# Mutational analysis of a minibinder against a bacterial OsmC family protein

The target is an OsmC family protein from bacteria.

Target sequence: MSAPAAASTVLTSSVRGRLVTGTEVAITARQHEFTIDEPQSLGGADKGANPIEHLLAARASCTVISYQVWADSRQPR

Starting binder sequence: LSERIRRNAVALFRLILRERGARRARILIQPRPDRVILLAIFEDDDGRRRAMAMRARLDGDEVEYDLKQTLPQPVDDDQPYPDLFDDN

Here is the predicted structure of the unmutated complex.
């Protein structure tokens, strides 16, 4: 039985986090890598936006993308 | 898997459902020794039923989150919850 295209229509989002040192965390999301850290005021090395900033960024980007998709669907021919 | 990790995973899952415009989500929690699997069937803005699943897993000193969701397609009524992580 060949794998049907409908089985491959499931969207998958995956994230792995590993502590590097101190409060610095290495994140992998598919082929993308980035660093999360705490600011110096919280004892970090400020090597990247902190966990709360990433949570807010995800919320903000979803909002912006949703408006863009809505604007595109309203676009006249 | 600790109660704190499970509670945090549930909170994240509910936040993601809200970001997707989910209404009337029915959430099933499947705790396991090294992971928690969260399953939801919900109604989207079109009134269509959709499914979402998240797995939070401890793998040694790493934390892994996987999220799977069906695209806006009809879901077969003979399956109450999809087994999006059945391959584990």
């Amino acid at each position: 039985m060949s794998a049907p295209a409908a089985a491959s229509t499931v969207l998958t989002s995956s994230v792995r986090g590993r502590l590097v040192t101190g409060t610095e965390v290495a994140i992998t999301a598919r082929q993308h890598e980035f660093t999360i850290d705490e600011p110096q005021s919280l004892g970090g090395a400020d090597k990247g936006a902190n966990p709360i900033e990433h949570l807010l960024a995800a919320r903000a980007s979803c909002t912006v993308i949703s408006y863009q998709v809505w604007a595109d669907s309203r676009q006249p021919r | 898997l600790s109660e704190r990790i499970r509670r945090n995973a549930v909170a994240l899952f509910r936040l993601i459902l809200r970001e997707r415009g989910a209404r009337r989500a029915r959430i099933l929690i499947q705790p396991r020794p090294d992971r928690v699997i969260l399953l939801a069937i919900f109604e989207d803005d079109d009134g269509r039923r959709r499914a979402m699943a998240m797995r939070a897993r401890l793998d040694g000193d790493e934390v892994e989150y996987d999220l799977k969701q069906t695209l806006p397609q009809p879901v077969d009524d003979d399956q109450p919850y999809p087994d999006l992580f059945d391959d584990n």

All structures and binding outcomes described here are computational predictions, not measurements.

## Step 1. Position 66

With isoleucine in place of the binder's Asp66, binding is likely to be better. On binder strand 4, aspartate hydrogen-bonds to target Ser14, whereas isoleucine only grazes target Thr12, Ser13 and Ser14. The gain may reflect the preference of β-branched residues for strands. This variant becomes the parent sequence.

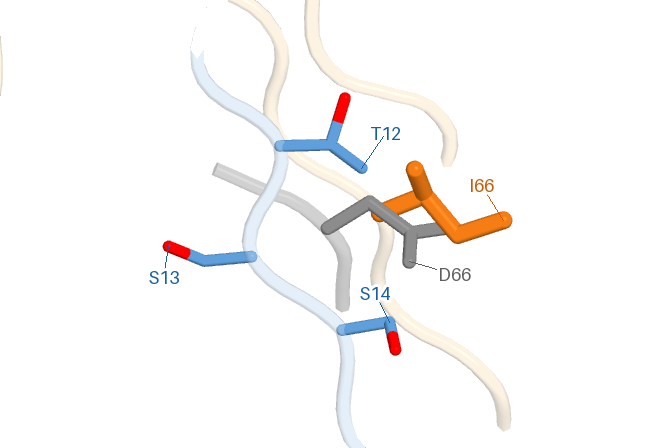
Isoleucine in place of Asp66 beside target Thr12, Ser13 and Ser14, with the old side chain gray, the new one orange and target residues blue. Only one of the repeated predictions is pictured each time, with dashes for its possible hydrogen bonds; the description keeps to bonds found in a majority of the models.

## Step 2. Position 63

The variant with serine in place of Val63 is likely to bind about as well as the parent sequence, which is retained. Both residues form a main-chain hydrogen bond with target Gly17, an interaction that needs no particular side chain.

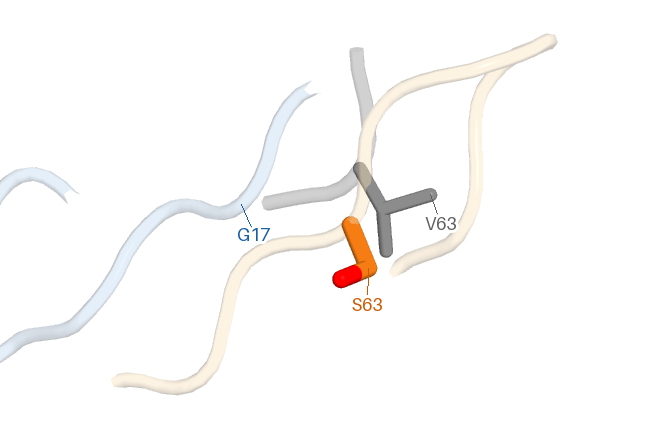
Serine in place of Val63, with target Gly17.

## Step 3. Positions 19 and 66

Phenylalanine in place of Glu19, with glutamine in place of Ile66, is predicted to loosen binding. On binder helix 1, Phe19 lies against target Arg59 but cannot form glutamate's salt bridge. Gln66 rests on target Thr12 but lacks β-branching. Either mutation could be responsible, and neither is kept.

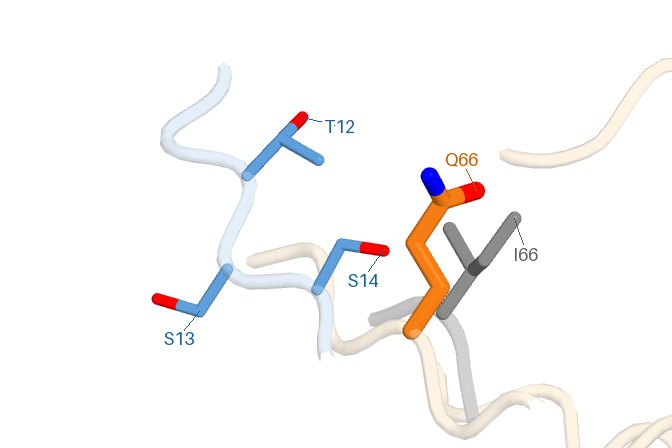
Glutamine in place of Ile66, with target Thr12, Ser13 and Ser14.

## Step 4. Positions 50, 68 and 83

This step puts valine in place of Arg50, arginine in place of Lys68 and asparagine in place of Asp83. The predicted effect is a tighter hold. On strand 4, Lys68 contacts target Thr12; the larger arginine also hydrogen-bonds to it and reaches target Val10. Binder positions 50 (strand 3) and 83 (a loop) make no lasting target contact before or after. Arg68 is a plausible contributor but is not tested alone, and all three mutations are carried forward.

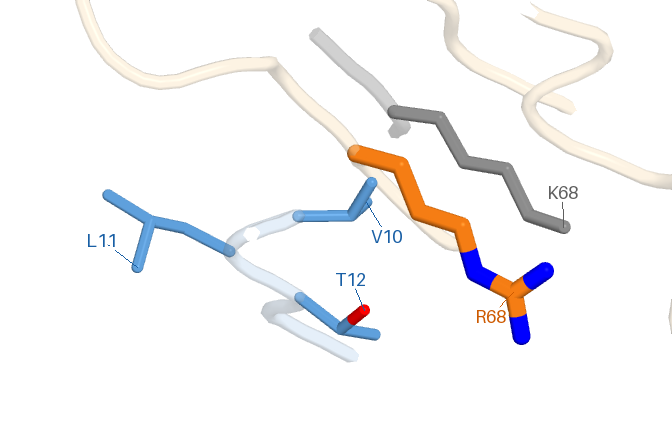
Arginine in place of Lys68, with target Val10, Leu11 and Thr12.

## Step 5. Position 19

If tyrosine is put in place of Glu19, binding is likely to be poorer. Tyrosine preserves packing against target Arg59 but loses the salt bridge, as phenylalanine does in step 3. This suggests that an aromatic ring cannot substitute for the negative charge, and Glu19 stays.

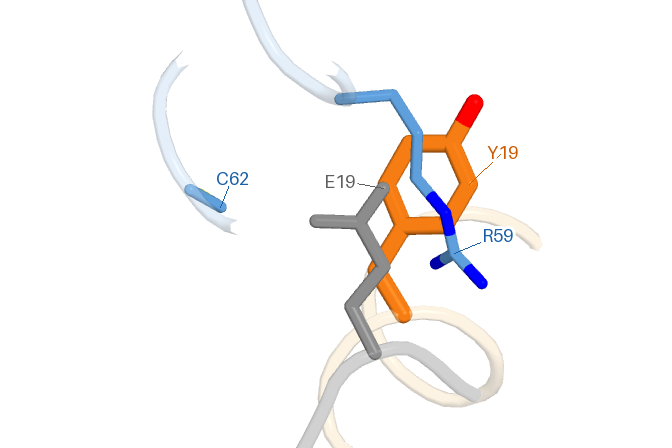
Tyrosine in place of Glu19, with target Arg59 and Cys62.

## Step 6. Position 65

The variant with isoleucine in place of Tyr65 is expected to bind more avidly than the parent sequence, and replaces it. The backbone hydrogen bond to target Val15 is unchanged, so the contacts do not explain the gain. As at position 66, β-branching may steady strand 4.

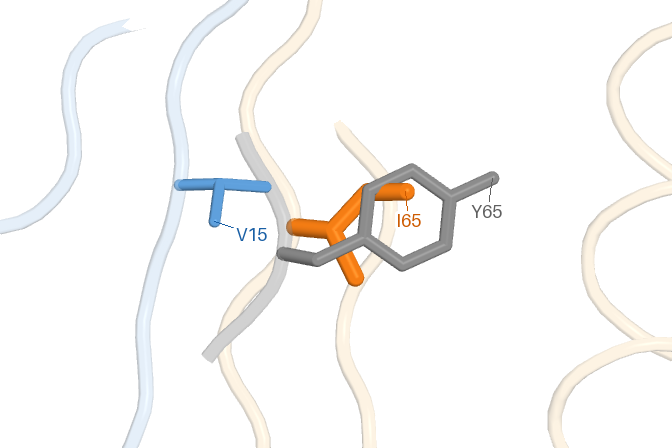
Isoleucine in place of Tyr65, with target Val15.

## Step 7. Position 3

Leucine in place of Glu3 gives predicted binding that is probably indistinguishable from that of the parent sequence. Neither residue engages the target from this part of helix 1, and the mutation is dropped.

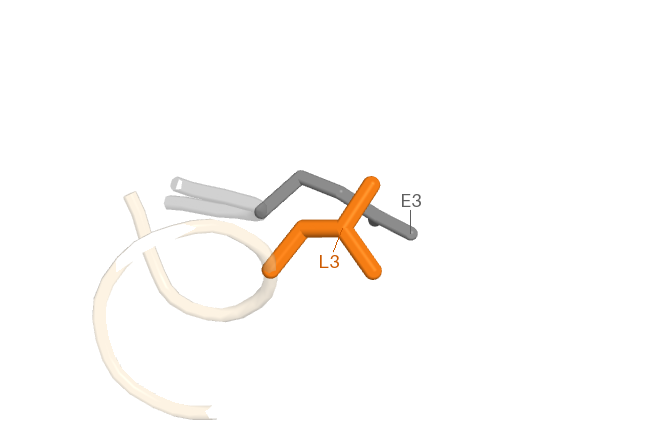
Leucine in place of Glu3, with no target residue near enough to draw.

## Step 8. Position 38

The mutation is isoleucine in place of Leu38, and the modelled hold is neither tighter nor looser. These similar hydrophobic residues on strand 2 both lack persistent target contact. The parent sequence stands.

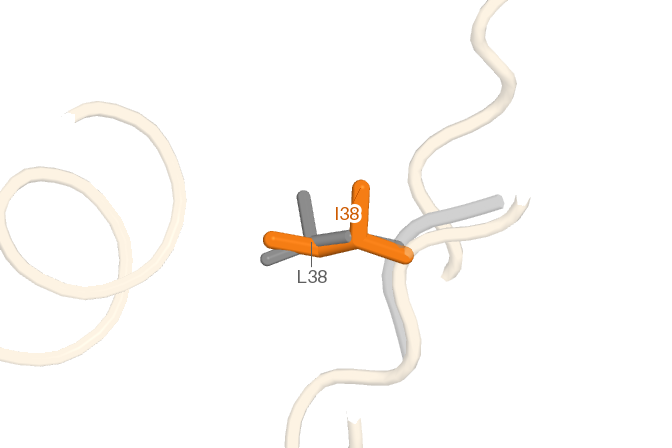
Isoleucine in place of Leu38, with no target residue within drawing range.

## Step 9. Positions 71, 81 and 86

With proline in place of each of Leu71, Tyr81 and Asp86, binding is likely to be comparable. All three lie in binder loops, and only position 71 steadily meets the target. Leucine there touches target Thr9 and Leu11, while proline keeps only Thr9. That loss is apparently small or offset by the other prolines. The set is not adopted.

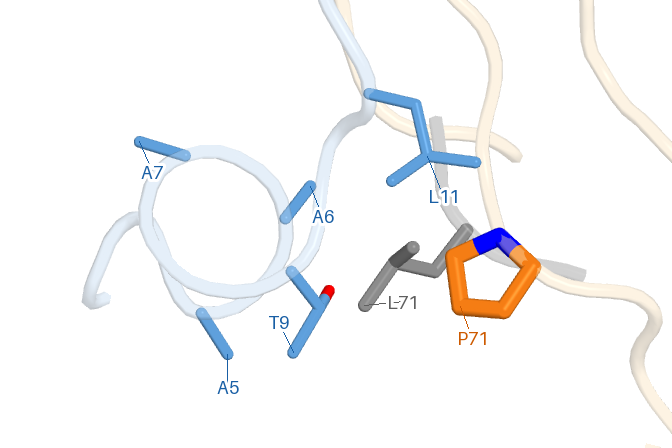
Proline in place of Leu71, with target Ala5, Ala6, Ala7, Thr9 and Leu11.

## Step 10. Positions 56 and 86

The variant with leucine in place of Ala56 and proline in place of Asp86 is predicted to bind more avidly than the parent sequence. Neither site has a stable target contact in either form, so the cause is unclear. Leucine might improve packing around strand 3, or proline might stiffen its loop. Both enter the parent sequence.

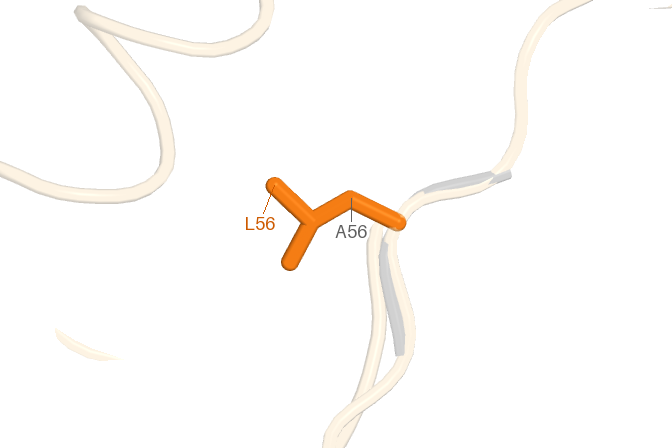
Leucine in place of Ala56, with no target residue close enough to show.

## Step 11. Positions 65 and 67

Leucine in place of Ile65, with serine in place of Leu67, is computed to loosen binding. Their backbone hydrogen bonds to target Val15 and Ser13 persist, although binder Ile66 loses its packing against target Ser14. Losing β-branching at 65 or hydrophobic bulk at 67 may unsettle the strand. Both mutations are discarded.

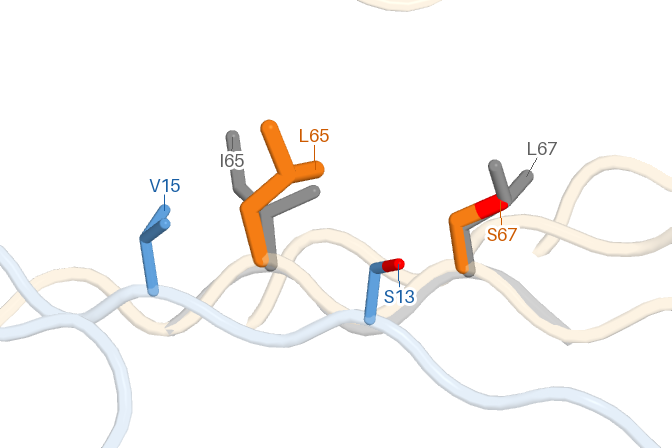
Leucine in place of Ile65 and serine in place of Leu67, with target Ser13 and Val15.

## Step 12. Positions 63, 65 and 71

This step puts isoleucine in place of Val63, phenylalanine in place of Ile65 and glutamine in place of Leu71. The expected effect is a looser hold. Positions 63 and 65 still pair with target Gly17 and Val15. Gln71 touches target Thr9 but loses the backbone bond that leucine now makes there, along with contact to target Leu11. These losses, or the return of an aromatic ring at 65, may account for the decline. The parent sequence is unchanged.

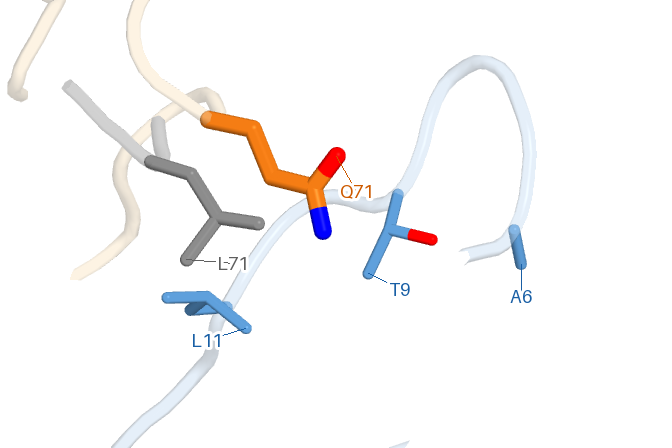
Glutamine in place of Leu71, with target Ala6, Thr9 and Leu11.

## Step 13. Positions 15, 62 and 68

With tryptophan in place of Leu15, proline in place of Glu62 and isoleucine in place of Arg68, binding is likely to be far poorer. Pro62 contacts target Arg16 and Arg18 but forfeits glutamate's salt bridge to Arg16, and binder Asp59 loses its own bridge to that arginine. Ile68 still meets target Val10 and Thr12, and Trp15 on helix 1, like leucine, only skims the target. Lost charge pairing and a proline within strand 4 are plausible causes, though not isolated here. None of the three is kept.

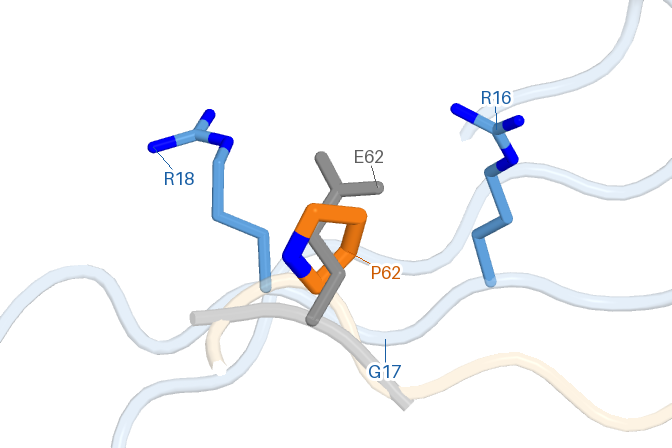
Proline in place of Glu62, with target Arg16, Gly17 and Arg18.

## Step 14. Positions 15 and 68

The variant with alanine in place of Leu15 and tyrosine in place of Arg68 is predicted to bind less avidly than the parent sequence, and is set aside. Position 15 trades a glancing contact with target Leu55 for one with target Arg59, while Tyr68 still covers target Val10 and Thr12. These small differences do not explain the result.

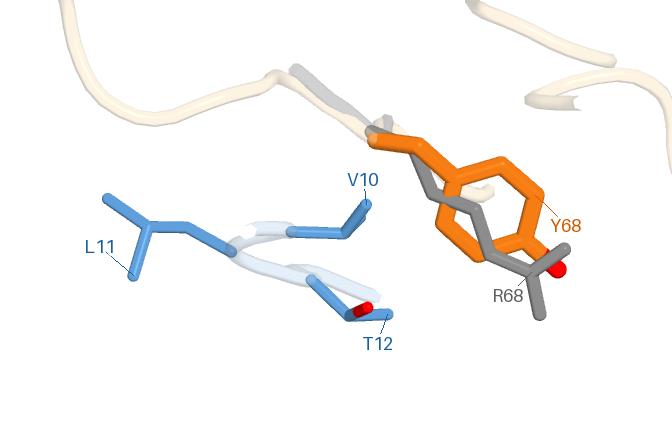
Tyrosine in place of Arg68, with target Val10, Leu11 and Thr12.

## Step 15. Position 67

Lysine in place of Leu67 gives much looser modelled binding. The backbone hydrogen bond to target Ser13 disappears, and lysine lies against target Val10 and Thr12 instead. Binder Gln69 also loses its packing against target Leu11. A charge here appears to disturb the strand pairing itself, which survives with serine in step 11. Leu67 is retained.

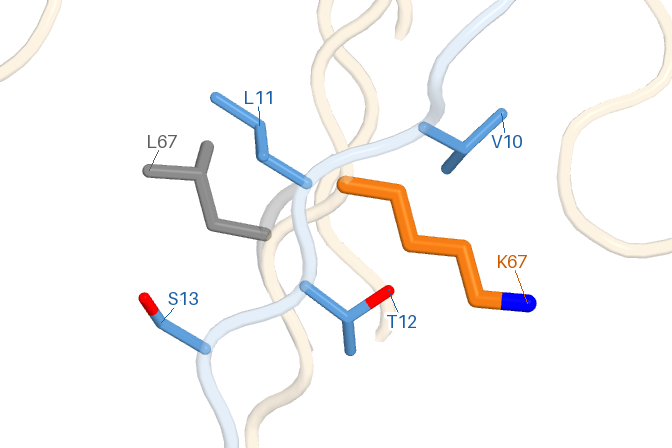
Lysine in place of Leu67, with target Val10, Leu11, Thr12 and Ser13.

## Step 16. Position 71

The mutation is isoleucine in place of Leu71, and the predicted hold is about the same. Isoleucine reproduces the backbone bond to target Thr9 and the packing against target Thr9 and Leu11, so either aliphatic residue seems to serve. The parent sequence keeps leucine.

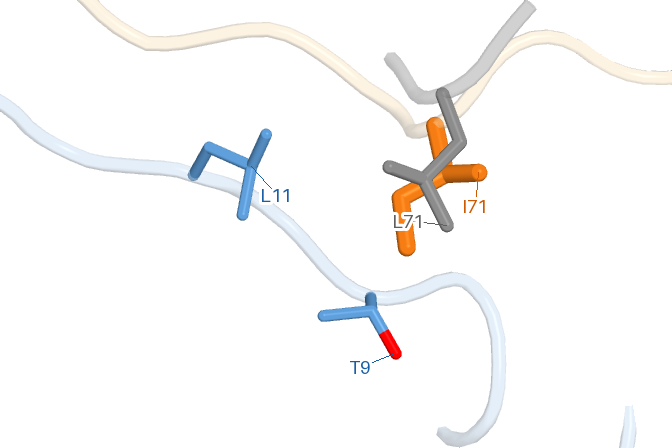
Isoleucine in place of Leu71, with target Thr9 and Leu11.

## Final design and target preferences

The best design arises in step 10. It has a confidently modelled interface and is predicted to bind far better than the starting binder. It carries Val50, Leu56, Ile65, Ile66, Arg68, Asn83 and Pro86.

Final binder sequence: LSERIRRNAVALFRLILRERGARRARILIQPRPDRVILLAIFEDDDGRRVAMAMRLRLDGDEVEIILRQTLPQPVDDDQPYPNLFPDN

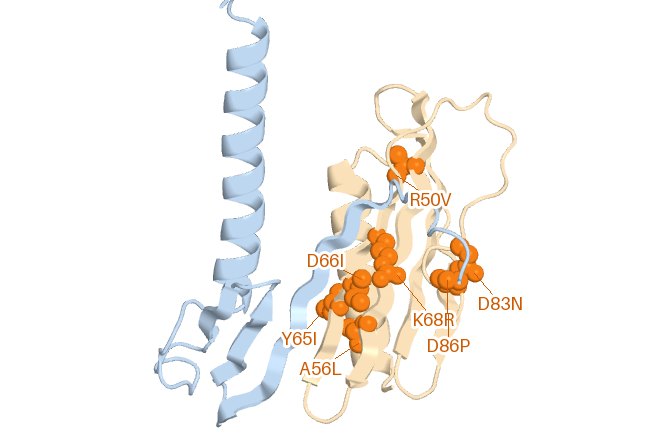
The whole final complex, with the target pale blue, the binder pale orange and side chains that differ from the start as orange spheres.

The predictions favor a binder that pairs edge to edge with the target's strand, with backbone hydrogen bonds from binder positions 63, 65, 67, 69 and 71 to target Gly17, Val15, Ser13, Leu11 and Thr9, respectively. Along this edge they favor isoleucine at 65 and 66, leucine at 67, and leucine or isoleucine at 71, while 63 tolerates serine. Arginine at 68, over target Val10 and Thr12, is supported only by combined mutations, as are the changes away from the interface.

The favored binder also meets the target's arginines with acidic residues: Glu19 for target Arg59, and Asp59, Glu62 and Glu64 for target Arg16. The predictions argue against lysine at 67 and aromatic residues at 19 or 65. On less direct evidence, they also disfavor proline at 62 and serine at 67.